The starting design was a nanobody (VHH) directed against a DCL family protein from Hyphomicrobiales, and it sat on this target mainly through its CDR3 loop. All structures and outcomes described here were computed, and none was tested by experiment.

Target sequence: MARRQDIVIGSEVFTTQAEARARFRSILYKYRLGETIDAADAQFMTLALQRHPEAATKIGSGIQSFQVRAADFGTRCFWVNRVDGTSEKFSFNACYKPASNK

Starting nanobody: QVQLVESGGGLVQAGGSLRLSCAASGRTFSKYVTGWFRRAPGKEREFVATIGLSDGYEFYTDSVKGRFTISRDHAKNTVSLQMNSLRPEDTAVYYCAAWESDINMTGPELYQYWGQGTRVTVSA

This is the structural model for those sequences.
């Protein structure tokens, strides 16, 4: 049962930002660099990316797959591969933090 | 919660046409992005076409553009794939897949619901 401060992504409910962060990190470190994210995790990431403040821009023409790749300073990052063959990295922190009030 | 059943496969000569149909049970297709995928012998599933929810967008893989048309029939609660100018390389098992979302998606791993497939054979 979700409380007002809970983070809801699909059917998953996180009672703290730390729990949500841990969930994203468990996915991020599950894969080797360059590896495509599997079906169960990709379905979660699809729902998560829609929470990103720049979701429309990150998704663009549509989603083909998700990938873990290297980012700035050698860190790991999620990347969305788009249907038009382009790719874009995104911060998973933006996917669980509260969106600006609208 | 939704079951998908494909129909309309068969044997056809090169240059011919077939119309595949995907019927959903239990729920209407109006809430689902729907895609067609195919698997040729010895190959992995590949994306063929997708059709969106309300705006009716259609997206096709390059090799079928201009030959295949995906469409939605609200009255019959079906999604269809009209395949014209068929070639031997179109020979495959064709699968209907669906996801409750309005995002265009081409990766097979992104789709939650799948039909059993219908075989299309295109003879030279």
């Amino acid at each position: 049962m979700a409380r007002r401060q809970d983070i809801v992504i699909g059917s998953e409910v996180f009672t703290t930002q730390a729990e949500a962060r841990a969930r994203f990190r468990s996915i991020l470190y599950k894969y080797r660099l360059g590896e495509t994210i599997d079906a169960a995790d990709a379905q979660f990431m699809t729902l998560a990316l829609q929470r990103h403040p720049e979701a429309a821009t990150k998704i663009g023409s549509g989603i083909q797959s998700f990938q873990v790749r290297a980012a700035d300073f050698g860190t790991r990052c999620f990347w969305v591969n788009r249907v038009d063959g382009t790719s874009e990295k995104f911060s998973f922190n933006a996917c669980y933090k509260p969106a600006s009030n609208k | 919660q939704v079951q998908l059943v494909e129909s309309g496969g068969g044997l056809v000569q090169a240059g011919g046409s077939l119309r595949l149909s995907c019927a959903a049970s239990g729920r209407t297709f109006s809430k689902y992005v729907t895609g067609w995928f195919r698997r040729a012998p010895g190959k992995e599933r590949e994306f063929v076409a997708t059709i969106g929810l309300s705006d009716g967008y259609e997206f096709y893989t390059d090799s079928v553009k201009g030959r295949f048309t995906i469409s939605r029939d609200h009255a019959k609660n079906t999604v269809s794939l009209q395949m014209n100018s068929l070639r031997p390389e179109d020979t495959a098992v064709y699968y209907c897949a669906a996801w409750e979302s309005d995002i265009n998606m081409t990766g097979p791993e992104l789709y939650q619901y799948w039909g059993q497939g219908t075989r299309v054979t295109v003879s030279a």

Residues are numbered sequentially along each chain, without an antibody scheme. Binder residues N104 and T106 formed backbone-to-backbone hydrogen bonds with target I63, as G107 did with target Q64. Around this pairing, the binder's W99, I103, E109 and L110 lay against a largely helical surface, while F59 in CDR2 reached target V83.

## Step 1: W99G

This change removed the CDR3 tryptophan side chain that rested on target Q43 and L47. The result was a large predicted loss, and the variant could not be placed reliably. The broad indole ring probably supplied a cover for the helix that glycine could not.

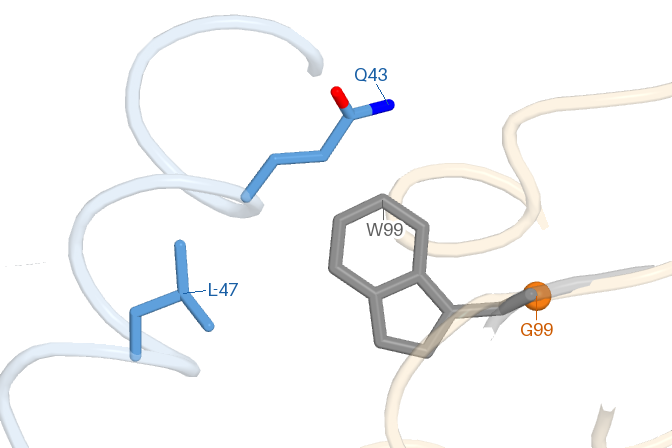
W99G laid onto the earlier pose near target Q43 and L47, with the old side chain gray, the new residue orange and target residues blue. Here and below, any dashes link polar atoms that lie close in one sampled model; some don't hold up in repeat predictions, and the text doesn't count them.

## Step 2: I103G/M105V

Two CDR3 side chains were shortened: I103, which met target Q50, I59 and I63, and M105, which grazed target T46 and I63. The pair heavily underperformed the start in silico, leaving no dependable binding geometry. Lost hydrophobic contact was a plausible cause, although neither change could be blamed separately.

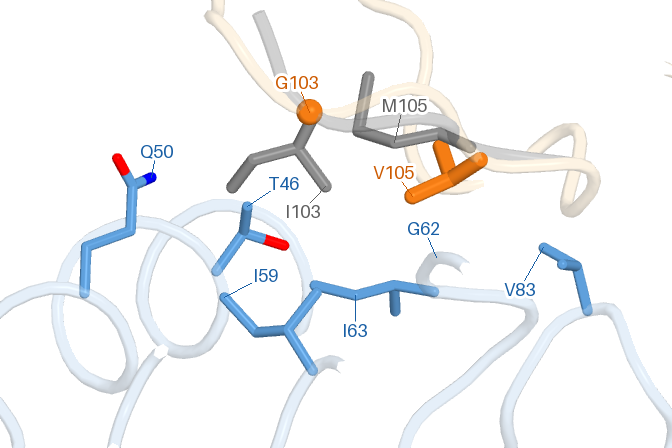
I103G/M105V laid onto the earlier pose, with target T46, Q50, I59, G62, I63 and V83.

## Step 3: G107L

Leucine replaced the CDR3 glycine whose backbone paired with target Q64. A large predicted loss followed, and the position of the nanobody became uncertain. Where the main chains approached so closely, there may have been no room for a side chain.

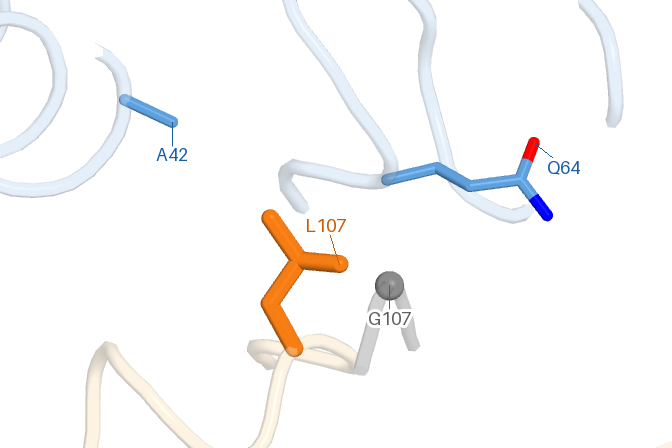
G107L beside target A42 and Q64.

## Step 4: Y111N

Y111 in CDR3, only lightly in contact with target Q43, became asparagine. This variant fell far below the running best in silico and had no convincing placement. So faint a contact did not explain the loss, and the ring may instead have supported the loop itself.

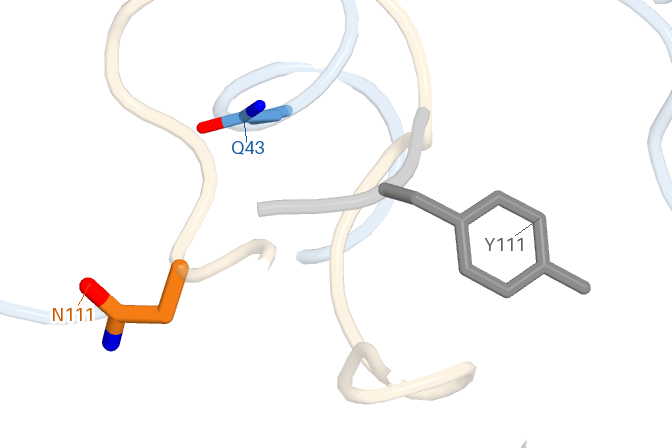
Y111N laid onto the earlier pose, with target Q43.

## Step 5: I103L

Binder I103, lying against target Q50, I59 and I63, was exchanged for its isomer leucine. The prediction was essentially unchanged, and the start remained the running best. Leucine kept the contacts with Q50 and I59 but lost I63, suggesting that hydrophobic bulk mattered more here than exact branching.

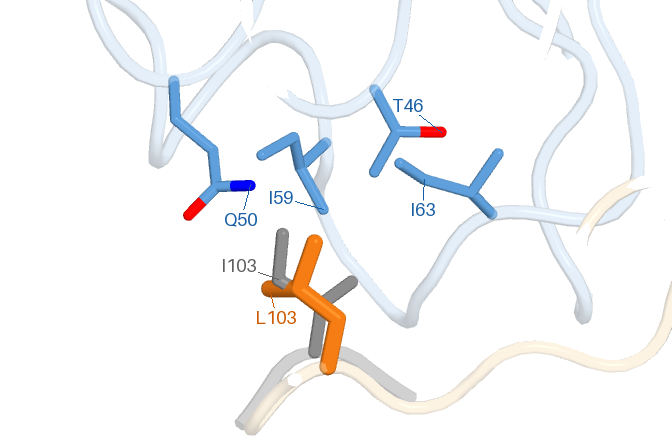
I103L among target T46, Q50, I59 and I63.

## Step 6: G107A

Alanine added a methyl group at binder G107, the backbone partner of target Q64. The predicted loss was large, with no trustworthy complex. Since even this small group was poorly tolerated, the position probably required either glycine's minimal size or a backbone conformation that other residues disfavor.

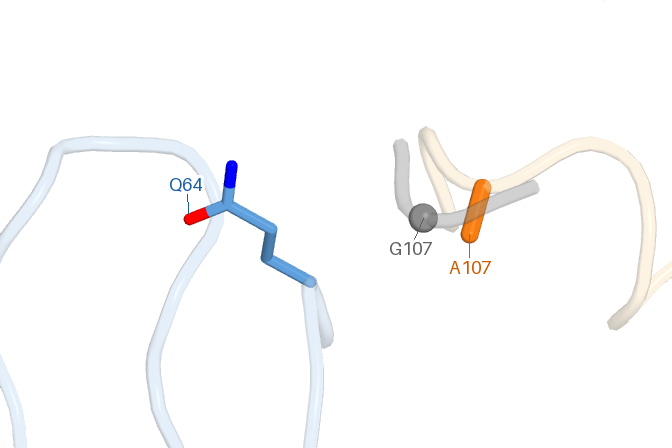
G107A beside target Q64.

## Step 7: M105F/E109S

Binder M105, at the edge of target T46 and I63, became phenylalanine, and serine replaced E109, which leaned on target A39 and bonded through its backbone to Q43. Together they underperformed by a wide margin in silico, and no reliable arrangement emerged. Crowding by the rigid ring or loss of the A39 contact could have been responsible.

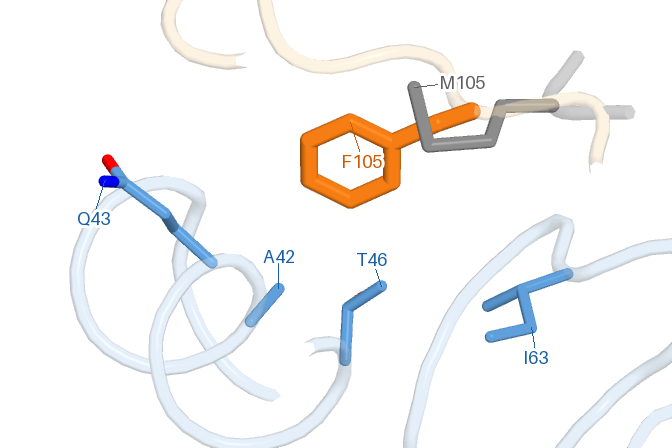
M105F with target A42, Q43, T46 and I63.

## Step 8: T106Y

Tyrosine was introduced at binder T106, which paired with the backbone of target I63 and touched V83. This brought a large predicted loss and left the binding mode unresolved. A bulky ring may have held the two backbones apart.

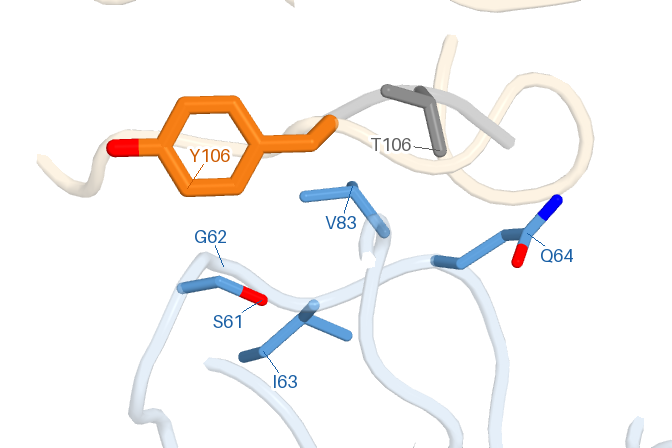
T106Y with target S61, G62, I63, Q64 and V83.

## Step 9: L110I/Y111R

Binder L110, nestled among target A42, I63, Q64 and F66, became isoleucine, while Y111, which brushed target Q43, became arginine. The variant fared far worse in silico and could not be positioned with confidence. Altered branching in a snug site, or a charge in place of an aromatic ring, might each have disturbed the loop.

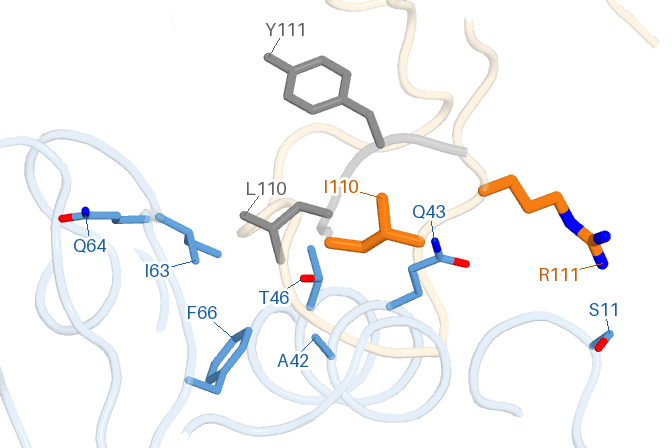
L110I/Y111R laid onto the earlier pose, with target S11, A42, Q43, T46, I63, Q64 and F66.

## Step 10: N104K

Lysine replaced N104 in CDR3, which hydrogen-bonded to the backbone of target S61 and paired its own backbone with I63. The change gave a predicted gain and became the running best.

K104 retained the I63 bond and lay along target G62, giving up the bond to S61. Elsewhere, target T46 gained a hydrogen bond from binder W99 and contacts with M105 and L110, while binder E109 and L110 lost target A39 and A42, respectively. The flexible lysine may have let the loop settle around T46, so the benefit need not have come from its charge.

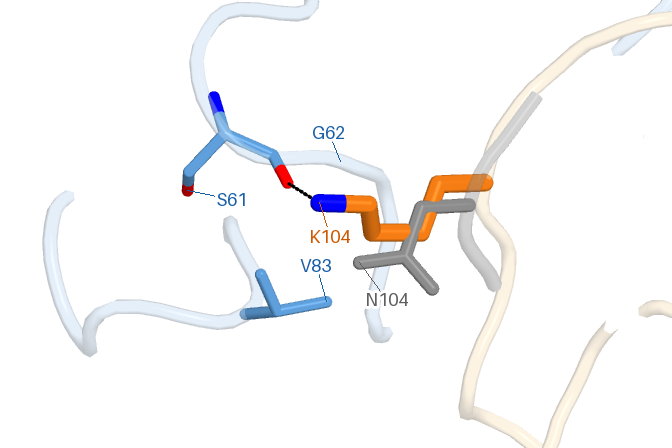
N104K with target S61, G62 and V83.

## Step 11: T106A

With N104K carried forward, binder T106 was trimmed to alanine where it bonded to the backbone of target I63 and met V83. A large predicted loss resulted, without a credible placement. Alanine can make the same backbone bond, so threonine's side chain may have helped steady the loop in this sequence context.

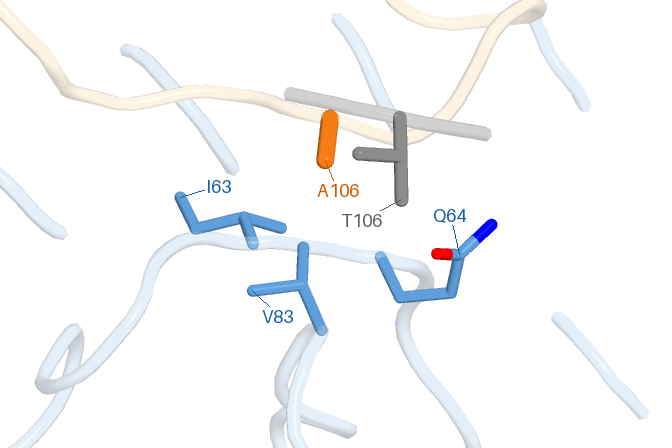
T106A with target I63, Q64 and V83.

## Step 12: T106Y

Tyrosine again replaced binder T106 beside target I63 and V83, now in the presence of K104. It greatly underperformed the running best in silico, and the complex was again uncertain. The same result in both backgrounds supported the inference that space here was limited.

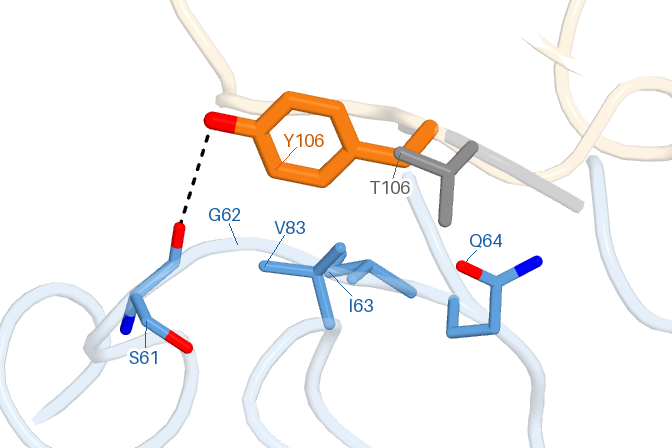
T106Y near target S61, G62, I63, Q64 and V83.

## Step 13: M105W/L110N

Binder M105, now resting on target T46, became tryptophan, and L110, in contact with target T46, I63, Q64 and F66, became asparagine. The predicted loss was large, and no well-defined pose remained. A polar amide would probably suit I63 and F66 poorly, though the bulk of tryptophan could equally have interfered.

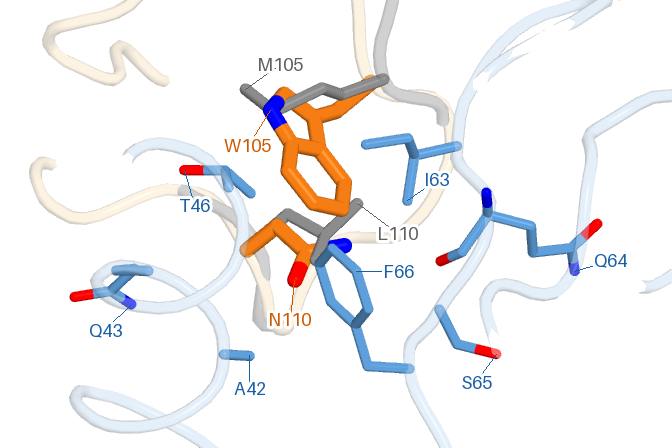
M105W/L110N laid onto the earlier pose, with target A42, Q43, T46, I63, Q64, S65 and F66.

## Step 14: T106A/Q112K

Alanine at binder T106, the partner of target I63 and V83, was combined with lysine at Q112, a CDR3 residue lying against target Q43. The pair outperformed the running best in silico and was carried forward with N104K.

Both new residues kept their predecessors' contacts. Binder I103 gained target T46, E109 regained A39, and the backbone of G107 now paired with I63, while K104 lost target G62 and L110 lost Q64. Because this variant differed from that of step 11 only by Q112K, lysine evidently made the difference when alanine was present. Its unchanged contact did not reveal why, and Q112K was never tried alone.

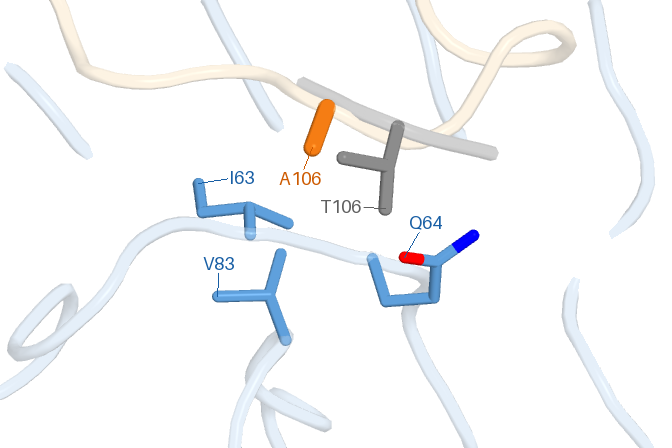
T106A near target I63, Q64 and V83.

## Step 15: A106P

Proline replaced binder A106, which still bonded to the backbone of target I63 and touched V83. The outcome was a large predicted loss, with no secure placement. Proline lacks an amide hydrogen and restricts the main chain, either of which could have disrupted the pairing.

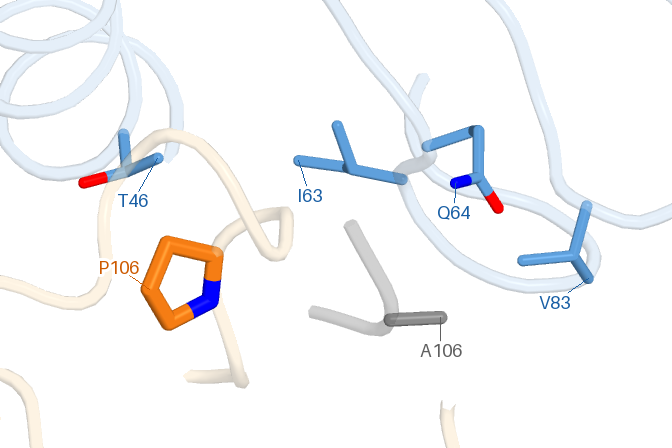
A106P laid onto the earlier pose, with target T46, I63, Q64 and V83.

## Step 16: G107T

Binder G107, now paired with the backbone of target I63, became threonine. In silico the variant fell far short of the running best and lacked a reliable pose. As with leucine and alanine, an added side chain seemed incompatible with this close approach, whatever its polarity.

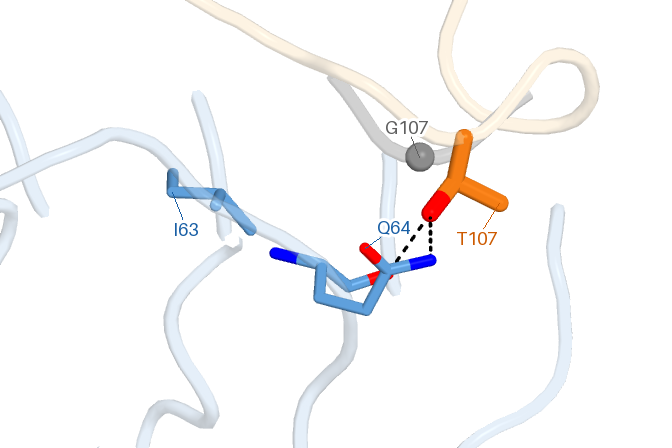
G107T beside target I63 and Q64.

## Step 17: F59I

In CDR2, isoleucine replaced F59, which by this stage lay against target S61 and G62. A predicted gain made this the running best. The new side chain only skimmed S61, but binder S101 gained contact with target T46 and a hydrogen bond to its backbone. Binder K104 also reached target I59, while I103 lost target I63. Removing the ring may have allowed CDR3 to sit closer to the helix.

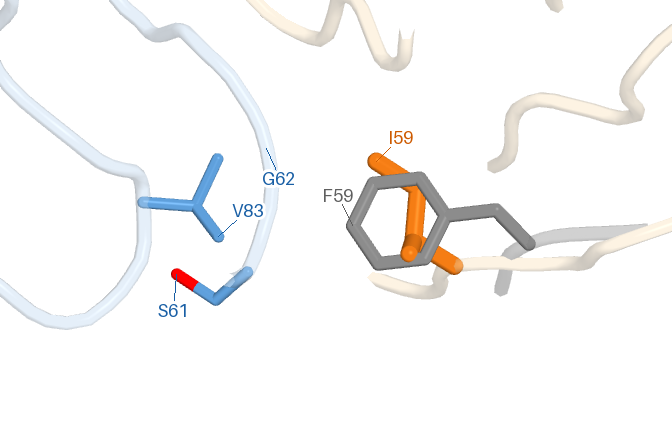
F59I with target S61, G62 and V83.

## The resulting design

The best design overall carried F59I/N104K/T106A/Q112K. It far outperformed the start in silico, and its interface was predicted with confidence.

Final nanobody: QVQLVESGGGLVQAGGSLRLSCAASGRTFSKYVTGWFRRAPGKEREFVATIGLSDGYEIYTDSVKGRFTISRDHAKNTVSLQMNSLRPEDTAVYYCAAWESDIKMAGPELYKYWGQGTRVTVSA

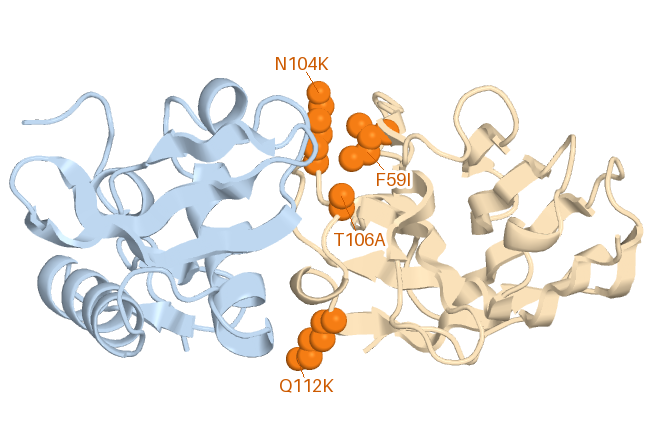
The whole final complex, with the target pale blue, the binder pale orange and side chains that differ from the start as orange spheres.

For this target, the predictions favored a CDR3 that paired its backbone with target I63 through positions 104, 106 and 107 while covering the helix around Q43, T46, L47 and Q50. On the binder, they favored tryptophan at 99, isoleucine or leucine at 103, glycine at 107 and tyrosine at 111. Lysine was preferred to asparagine at 104, and isoleucine to phenylalanine at 59. Position 106 suited a small residue, either threonine or, when accompanied by K112, alanine. M105 and L110 provided hydrophobic contact around target T46 and appeared worth keeping, although they were only varied alongside other changes.

The predictions disfavored stripping the aromatic rings from binder positions 99 or 111, placing tyrosine or proline at 106, and every side chain tried at 107.